The target is a DUF4258 domain-containing protein from Alphaproteobacteria.

Target sequence: MAFSMTRHARERTTARNIPPMIVEMIVEYGDSRECGAGARSYVLTGNSMRAIRKVAGKEIAKVIEPYRTQKAYVIENAGRIITAAFAYTH

Starting nanobody binder, numbered sequentially along the chain: EVQLVESGGGLVQPGGSLRLSCAASGGTSSYGFWGWFRQAPGKEREFVAAINSIDGDTAYADSVKGRFTISADNSKNTAYLQMNSLKPEDTAVYYCAKLRDVWEMDWGQGTLVTVSS

Here is the predicted structure of the unmutated complex.
């Protein structure tokens, strides 16, 4: 079954270097933790990539892996994406 | 440790404006996320606005879109919330937040905004 972006994710995600499909993968498979006031932060980890590979296959995992290595993250509050960005690493 | 200090709260009439500031000091961060949240009496803290200071992307709660504007000044390590057309429903303690680590958000002590006739 083809992955379908939710209306909520499409309406929130502005495409700057993180496509909406990738945002959905980060939220679905990423490790996450509450970071206050009902906000939750998501990031892909090695465990995330193993899960994606098992469920969606290695070709999909290859497309997603660069977002893990570049530390893409998502912050969500009350079902809404309030940011999707890469970490500043310089 | 990042320390966040909010300022700019006060009493204002409906339809009025206020500008909140949040100055950060100490520490460094690999993340550009700043947020404003608020907590009204008897309610849970809720999201108001966010900005990524690295790329300028913003997000707003539906209840404040078109009335509030978040901005950041990287040279002063400060975020701002311009609040226009204020309503009694905007009465709350406003907290700024800054992402220190992907799992760790730092919070300010809050500044009170009261919108009342």
């Amino acid at each position: 079954m083809a992955f379908s972006m939710t209306r909520h994710a499409r309406e929130r995600t502005t495409a700057r270097n993180i496509p909406p499909m990738i945002v959905e993968m980060i939220v679905e498979y990423g490790d996450s933790r509450e970071c206050g006031a009902g906000a939750r932060s998501y990031v892909l980890t090695g465990n995330s990539m193993r899960a994606i590979r098992k469920v969606a296959g290695k070709e999909i995992a290859k497309v997603i892996e660069p977002y893990r290595t570049q530390k893409a993250y998502v912050i969500e509050n009350a079902g809404r994406i309030i940011t999707a960005a890469f970490a500043y690493t310089h | 440790e990042v320390q966040l200090v909010e300022s700019g709260g006060g009493l204002v009439q409906p339809g009025g404006s206020l500008r909140l500031s949040c100055a950060a000091s100490g520490g460094t961060s690999s993340y550009g996320f700043w947020g404003w949240f608020r907590q009204a009496p008897g309610k849970e803290r809720e999201f108001v606005a966010a900005i990524n200071s690295i790329d300028g992307d913003t997000a707003y709660a539906d209840s404040v879109k078109g009335r509030f504007t978040i901005s950041a000044d990287n040279s002063k390590n400060t975020a701002y919330l311009q609040m226009n057309s204020l309503k009694p429903e905007d009465t709350a303690v406003y907290y700024c937040a800054k992402l220190r680590d992907v799992w760790e958000m730092d919070w300010g002590q809050g500044t009170l905004v009261t919108v009342s006739s």

All structures and binding outcomes here come from a structure prediction model, not from measurement.

## Variant 1: D57L

What happens when the binder's CDR2 trades an acid for leucine in D57L?

Result: The variant ranks level with the starting design, which remains the reference. D57 only grazes target T14, and L57 only grazes target R16, so little contact is lost or gained.

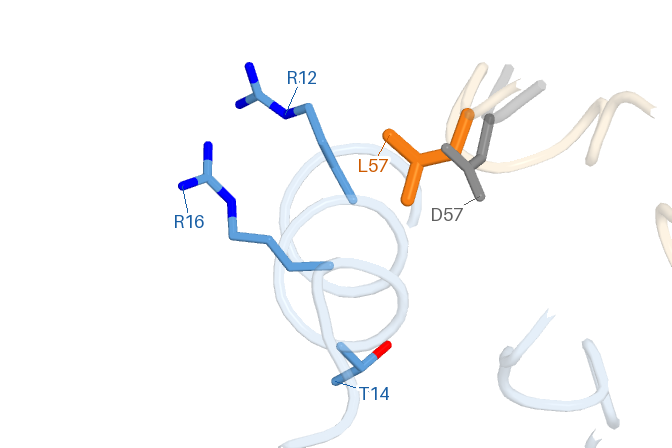
D57L near target R12, T14 and R16, with the old side chain gray, the new one orange and target residues blue. Dashes in these pictures mark polar contacts in a single prediction; the text goes by what most predictions agree on, which may be fewer bonds.

## Variant 2: S29T, F33V, I54S

How does the binder fare with S29T and F33V in CDR1 plus I54S in CDR2?

Result: It scores far below the reference, with no reliable placement on the target. Beforehand, F33 rests against target I75, I82 and T83, while I54 meets target Y88 and S29 just brushes it. Shrinking two packing side chains may be the cause, but no edit is isolated.

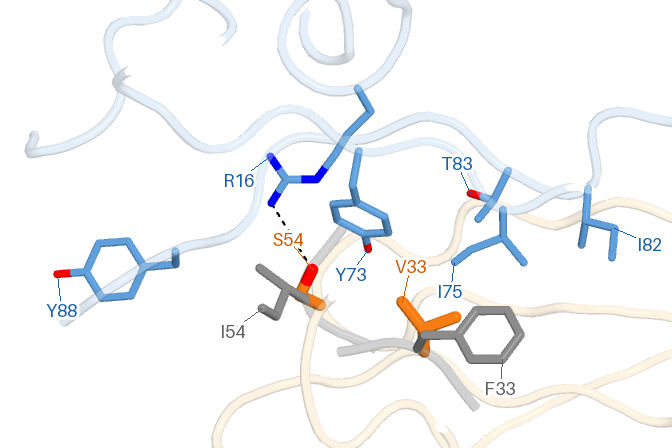
F33V and I54S with target I75, I82, T83 and Y88.

## Variant 3: S30V, F33S, N52H

What follows from combining S30V and F33S in CDR1 with N52H in CDR2?

Result: A large predicted loss follows, and the binding pose becomes uncertain. In the reference, S30 hydrogen-bonds to the backbone of target Y88, and N52 lightly touches target Y73, T83 and A85. Variants 2 and 3 both take the F33 ring off a largely hydrophobic patch, which suggests, without proving, that it matters.

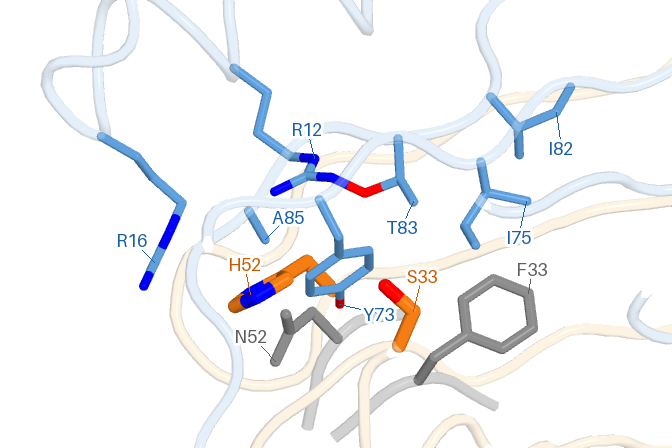
N52H and F33S with target Y73, I75, I82, T83 and A85.

## Variant 4: I54L

Does moving a side-chain branch in CDR2, through I54L, make a difference?

Result: The ranking hardly moves, and I54 stays. Both residues lie against target Y88, offering its ring a similar amount of hydrophobic surface.

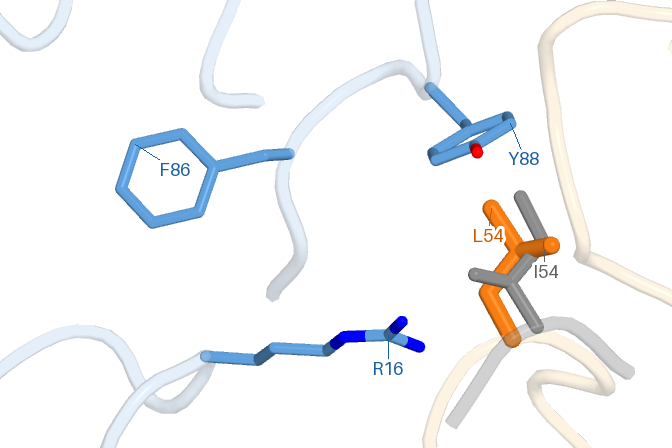
I54L beside target F86 and Y88.

## Variant 5: D57M

How does D57M, which puts a flexible, uncharged side chain in CDR2, compare?

Result: It scores about the same and is not kept. M57 packs against target T14 and A15, where D57 merely skims T14, but the added contact brings no predicted gain.

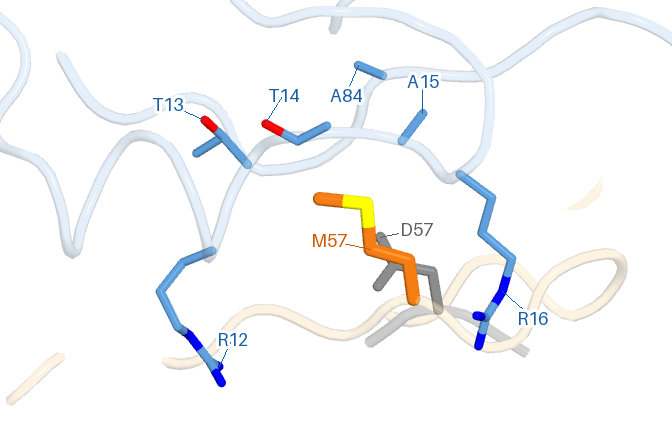
D57M near target T14, A15 and R16.

## Variant 6: V102N

What does the polar edit V102N do in CDR3?

Result: The variant ranks worse. V102 sits against target V43 and Y73, and its backbone hydrogen-bonds to target S41. N102 has only a faint contact with target R33, and binder W103 takes over the bond to S41. An amide probably suits this nonpolar spot less well than valine.

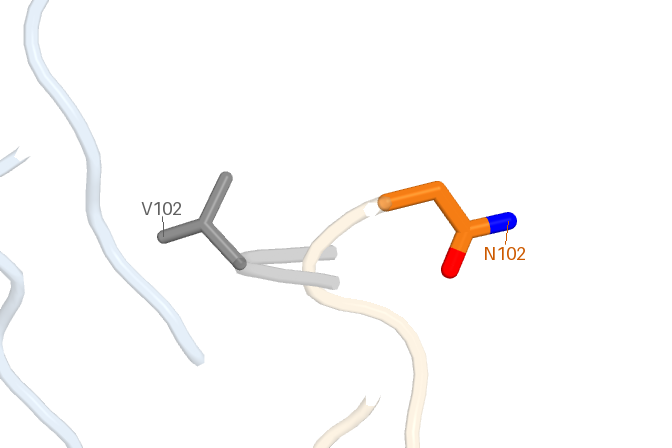
V102N, with the old binder laid onto the new pose and no target residue close enough to draw.

## Variant 7: I54W

What is the effect of placing a large aromatic ring in CDR2 with I54W?

Result: This is a predicted gain, and the variant becomes the reference. W54 contacts target Y88 as I54 does, perhaps covering the tyrosine more fully. Elsewhere, binder M105 gains a backbone-to-backbone hydrogen bond with target C35, which may also contribute.

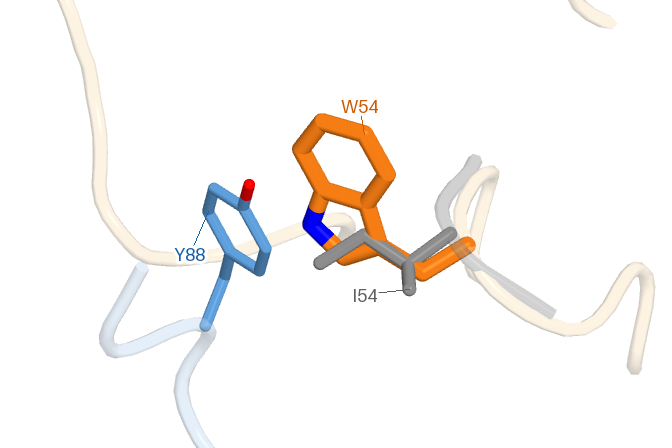
I54W beside target Y88.

## Variant 8: W54F

Does ring size matter at this CDR2 position when W54F is made?

Result: The two designs rank about equally, so W54 is retained. F54 also leans on target Y88, suggesting that a single ring is enough.

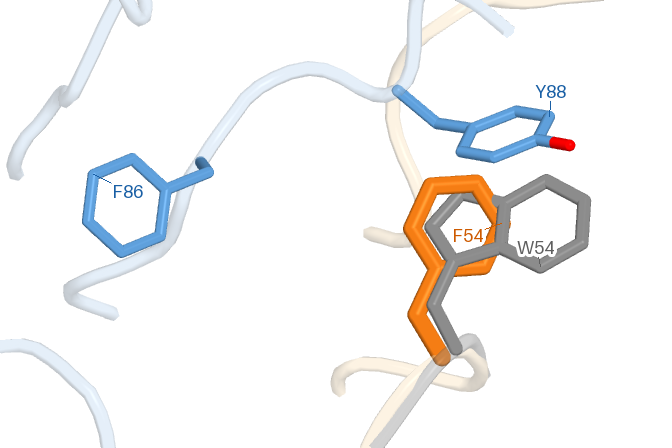
W54F beside target F86 and Y88.

## Variant 9: N52V

How does the hydrophobic edit N52V play out in CDR2?

Result: It scores below the reference. V52 packs against target A85, replacing light contacts with target Y73, T83 and A85, and binder E104 gains a salt bridge to target R33. However, V102 loses contact with target Y73, W103 with target S41, and M105 loses its backbone bond to target C35. These CDR3 losses may outweigh the additions.

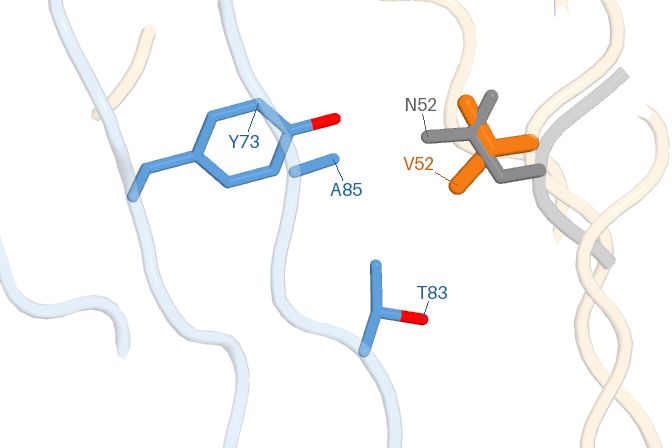
N52V with target Y73, T83 and A85.

## Variant 10: S30N, A50L, A59L

What comes of S30N in CDR1 together with A50L and A59L in CDR2?

Result: The variant ranks far worse, and no dependable pose emerges. In the reference, A59 lies against target I82 and A50 just reaches it, so leucines may crowd that surface. S30N could also disturb the hydrogen bonds to target Y88, and these effects cannot be separated.

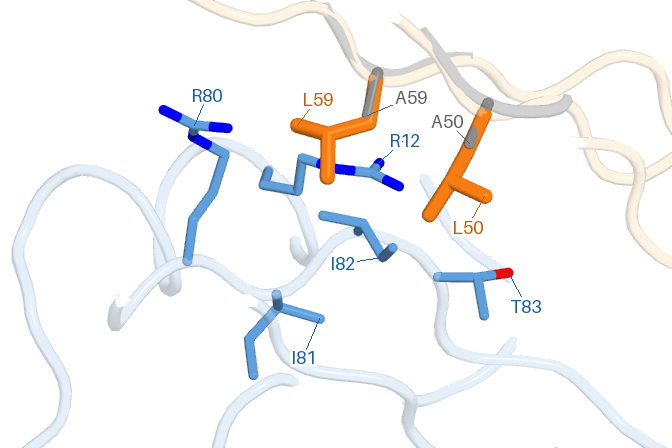
A59L and A50L, laid onto the earlier design's pose, near target R80, I82 and T83.

## Variant 11: T58I

Does removing a CDR2 hydroxyl through T58I change the ranking?

Result: There is no appreciable change, and T58 stays. The backbone of T58 hydrogen-bonds to target R12, whereas I58 has no consistent target contact. That bond appears dispensable.

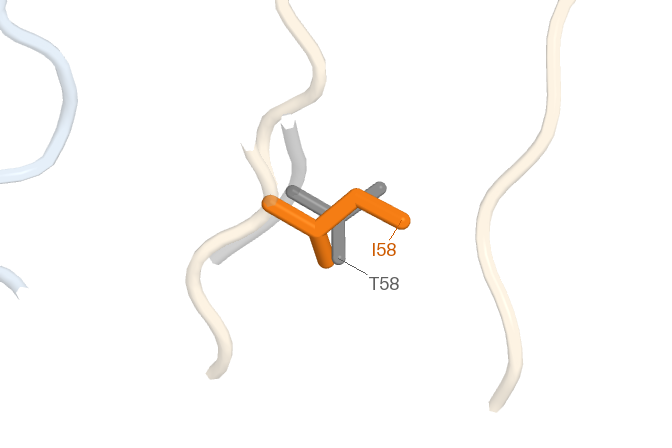
T58I, with no target residue near enough to be drawn.

## Variant 12: V102H

How does CDR3 respond to the imidazole ring of V102H?

Result: The predicted loss is large, and the binder cannot be placed with confidence. Histidine is bulkier and more polar than valine, and may not fit against target V43 and Y73 while keeping the backbone bond to target S41. Together with V102N, this points to a preference for a compact nonpolar residue.

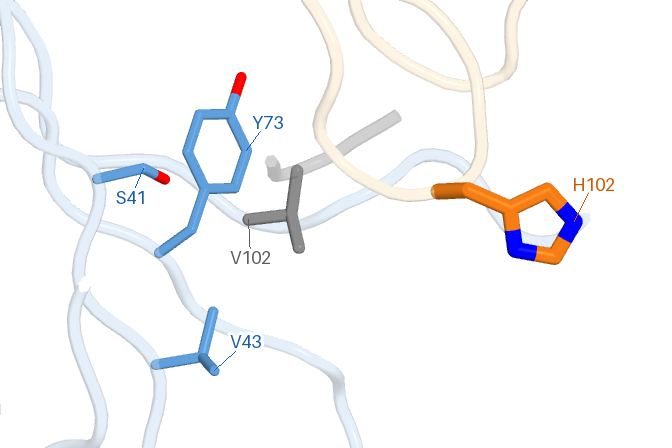
V102H, laid onto the earlier design's pose, with target S41, V43 and Y73.

## Variant 13: D57L

What does D57L do now that CDR2 carries W54?

Result: This time it ranks worse. In this reference, D57 forms salt bridges with target R12 and R16. Leucine keeps the packing against R16 but cannot pair with either charge, and binder W103 loses contact with target S41. The salt bridges, absent in the starting design, may explain the difference from variant 1.

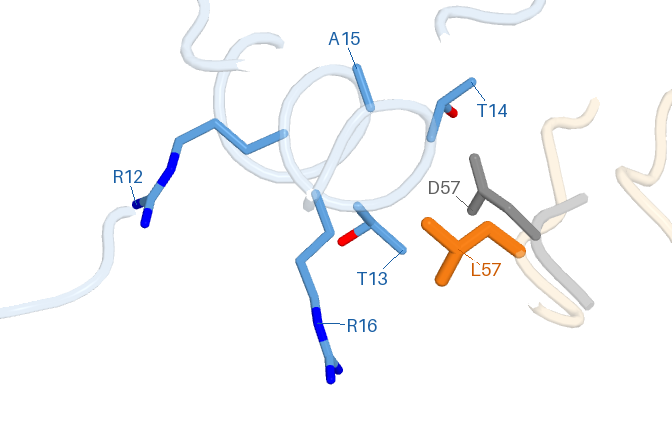
D57L near target R12, T14 and R16.

## Variant 14: M105F

Where does the aromatic CDR3 edit M105F leave the design?

Result: It scores far above the reference and takes its place. F105 preserves methionine's backbone bond to target C35 and its packing against target C35 and I75, and also reaches target G36 and A39. Those small residues probably leave room for a flat ring to settle close to the target backbone.

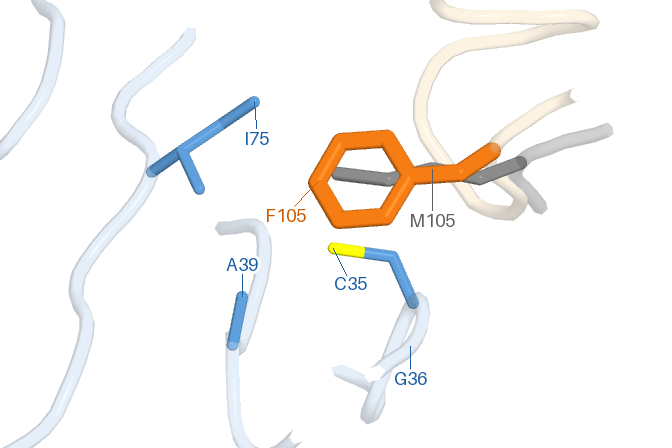
M105F with target C35, G36, A39 and I75.

## Variant 15: W54F, D55N, D57L

What happens when CDR2 receives W54F, D55N and D57L at once?

Result: The variant ranks better, and all three edits pass into the reference. F54 remains against target Y88. Both aspartates only skim target R16 beforehand, whereas N55 hydrogen-bonds to the backbone of target A84 and L57 packs against that alanine. Binder N52 also gains hydrogen bonds to target Y73 and T83. The less charged loop seems to seat differently, though this variant alone cannot credit any one edit.

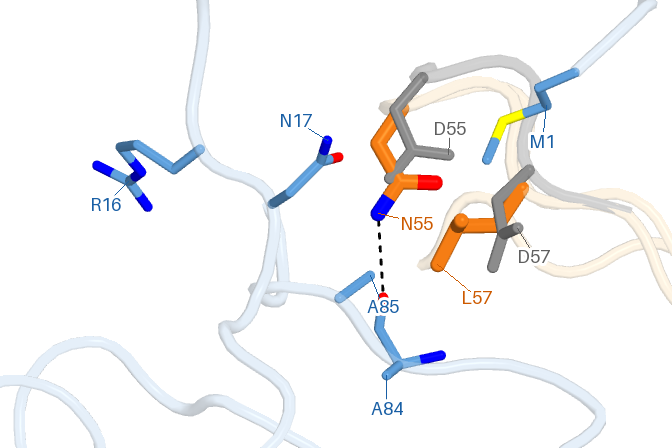
D55N and D57L near target R16, A84 and A85, with the old binder laid onto the new pose.

## Variant 16: L57D

How does this CDR2 loop take the return of aspartate in L57D?

Result: It suffers a large predicted loss, so L57 stays. Instead of meeting target A84, D57 contacts target A15 and hydrogen-bonds to the backbone of target R16. The bonds from N52 to target T83 and from N55 to target A84 disappear, as does the contact of F33 with target I75. Leucine apparently supports this particular loop arrangement, although it offers no benefit in the earlier backgrounds.

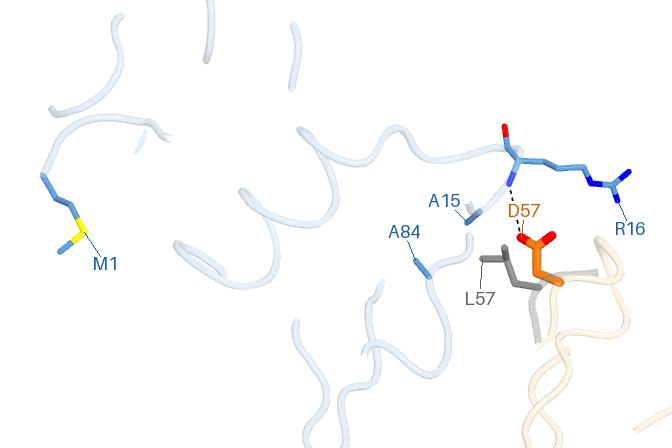
L57D with target A15, R16 and A84.

## Variant 17: S30Y

What does a ring in CDR1, introduced by S30Y, do to the ranking?

Result: The variant is roughly tied with the reference and is not adopted. Y30 keeps the backbone-to-backbone bond with target Y88 and exchanges serine's other hydrogen bond for packing against that residue, seemingly an even trade.

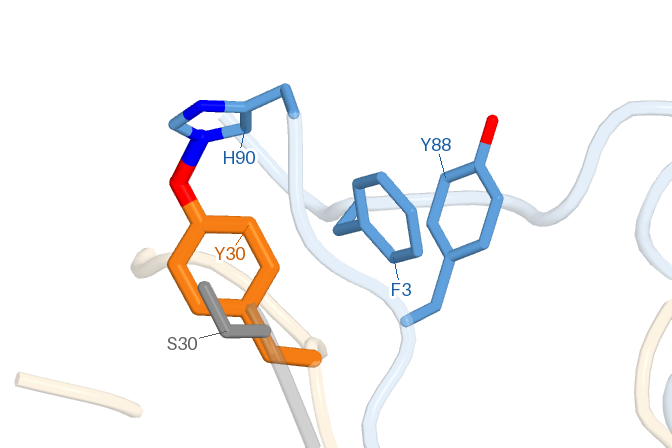
S30Y with target F3, Y88 and H90.

## What the target wants from a binder

The best design is variant 15, which carries I54F, D55N, D57L and M105F relative to the start. It ranks far better than the starting design, and its interface is predicted with confidence.

Final binder sequence: EVQLVESGGGLVQPGGSLRLSCAASGGTSSYGFWGWFRQAPGKEREFVAAINSFNGLTAYADSVKGRFTISADNSKNTAYLQMNSLKPEDTAVYYCAKLRDVWEFDWGQGTLVTVSS

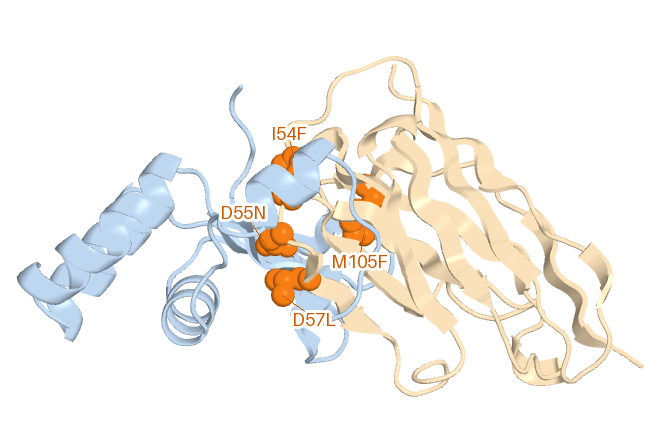
The whole final complex, with the target pale blue, the binder pale orange and side chains that differ from the start as orange spheres.

The predictions favor hydrophobic and aromatic coverage of the target's strands. In CDR3, this means phenylalanine at 105 over target C35, G36, A39 and I75, and a compact nonpolar residue at 102 against target V43 and Y73. Binder F33 covers target I75, I82 and T83, with small A50 and A59 beside I82, although the evidence for these three comes only from combined edits. Binder Y31, L99, W103 and framework residues such as F47 and W107 extend the interface but are untested.

In CDR2, the predictions favor an aromatic residue at 54 against target Y88, and asparagine at 52 to hydrogen-bond with target Y73 and T83. Leucine at 57 is favored against target A84 when accompanied by F54, N55 and F105. Binder position 30 accepts serine or tyrosine, both keeping the backbone bond to target Y88.

The predictions argue against asparagine or histidine at 102, valine at 52, and aspartate at 57 in the final loop. They also disfavor the combinations that shrink F33 or enlarge A50 and A59.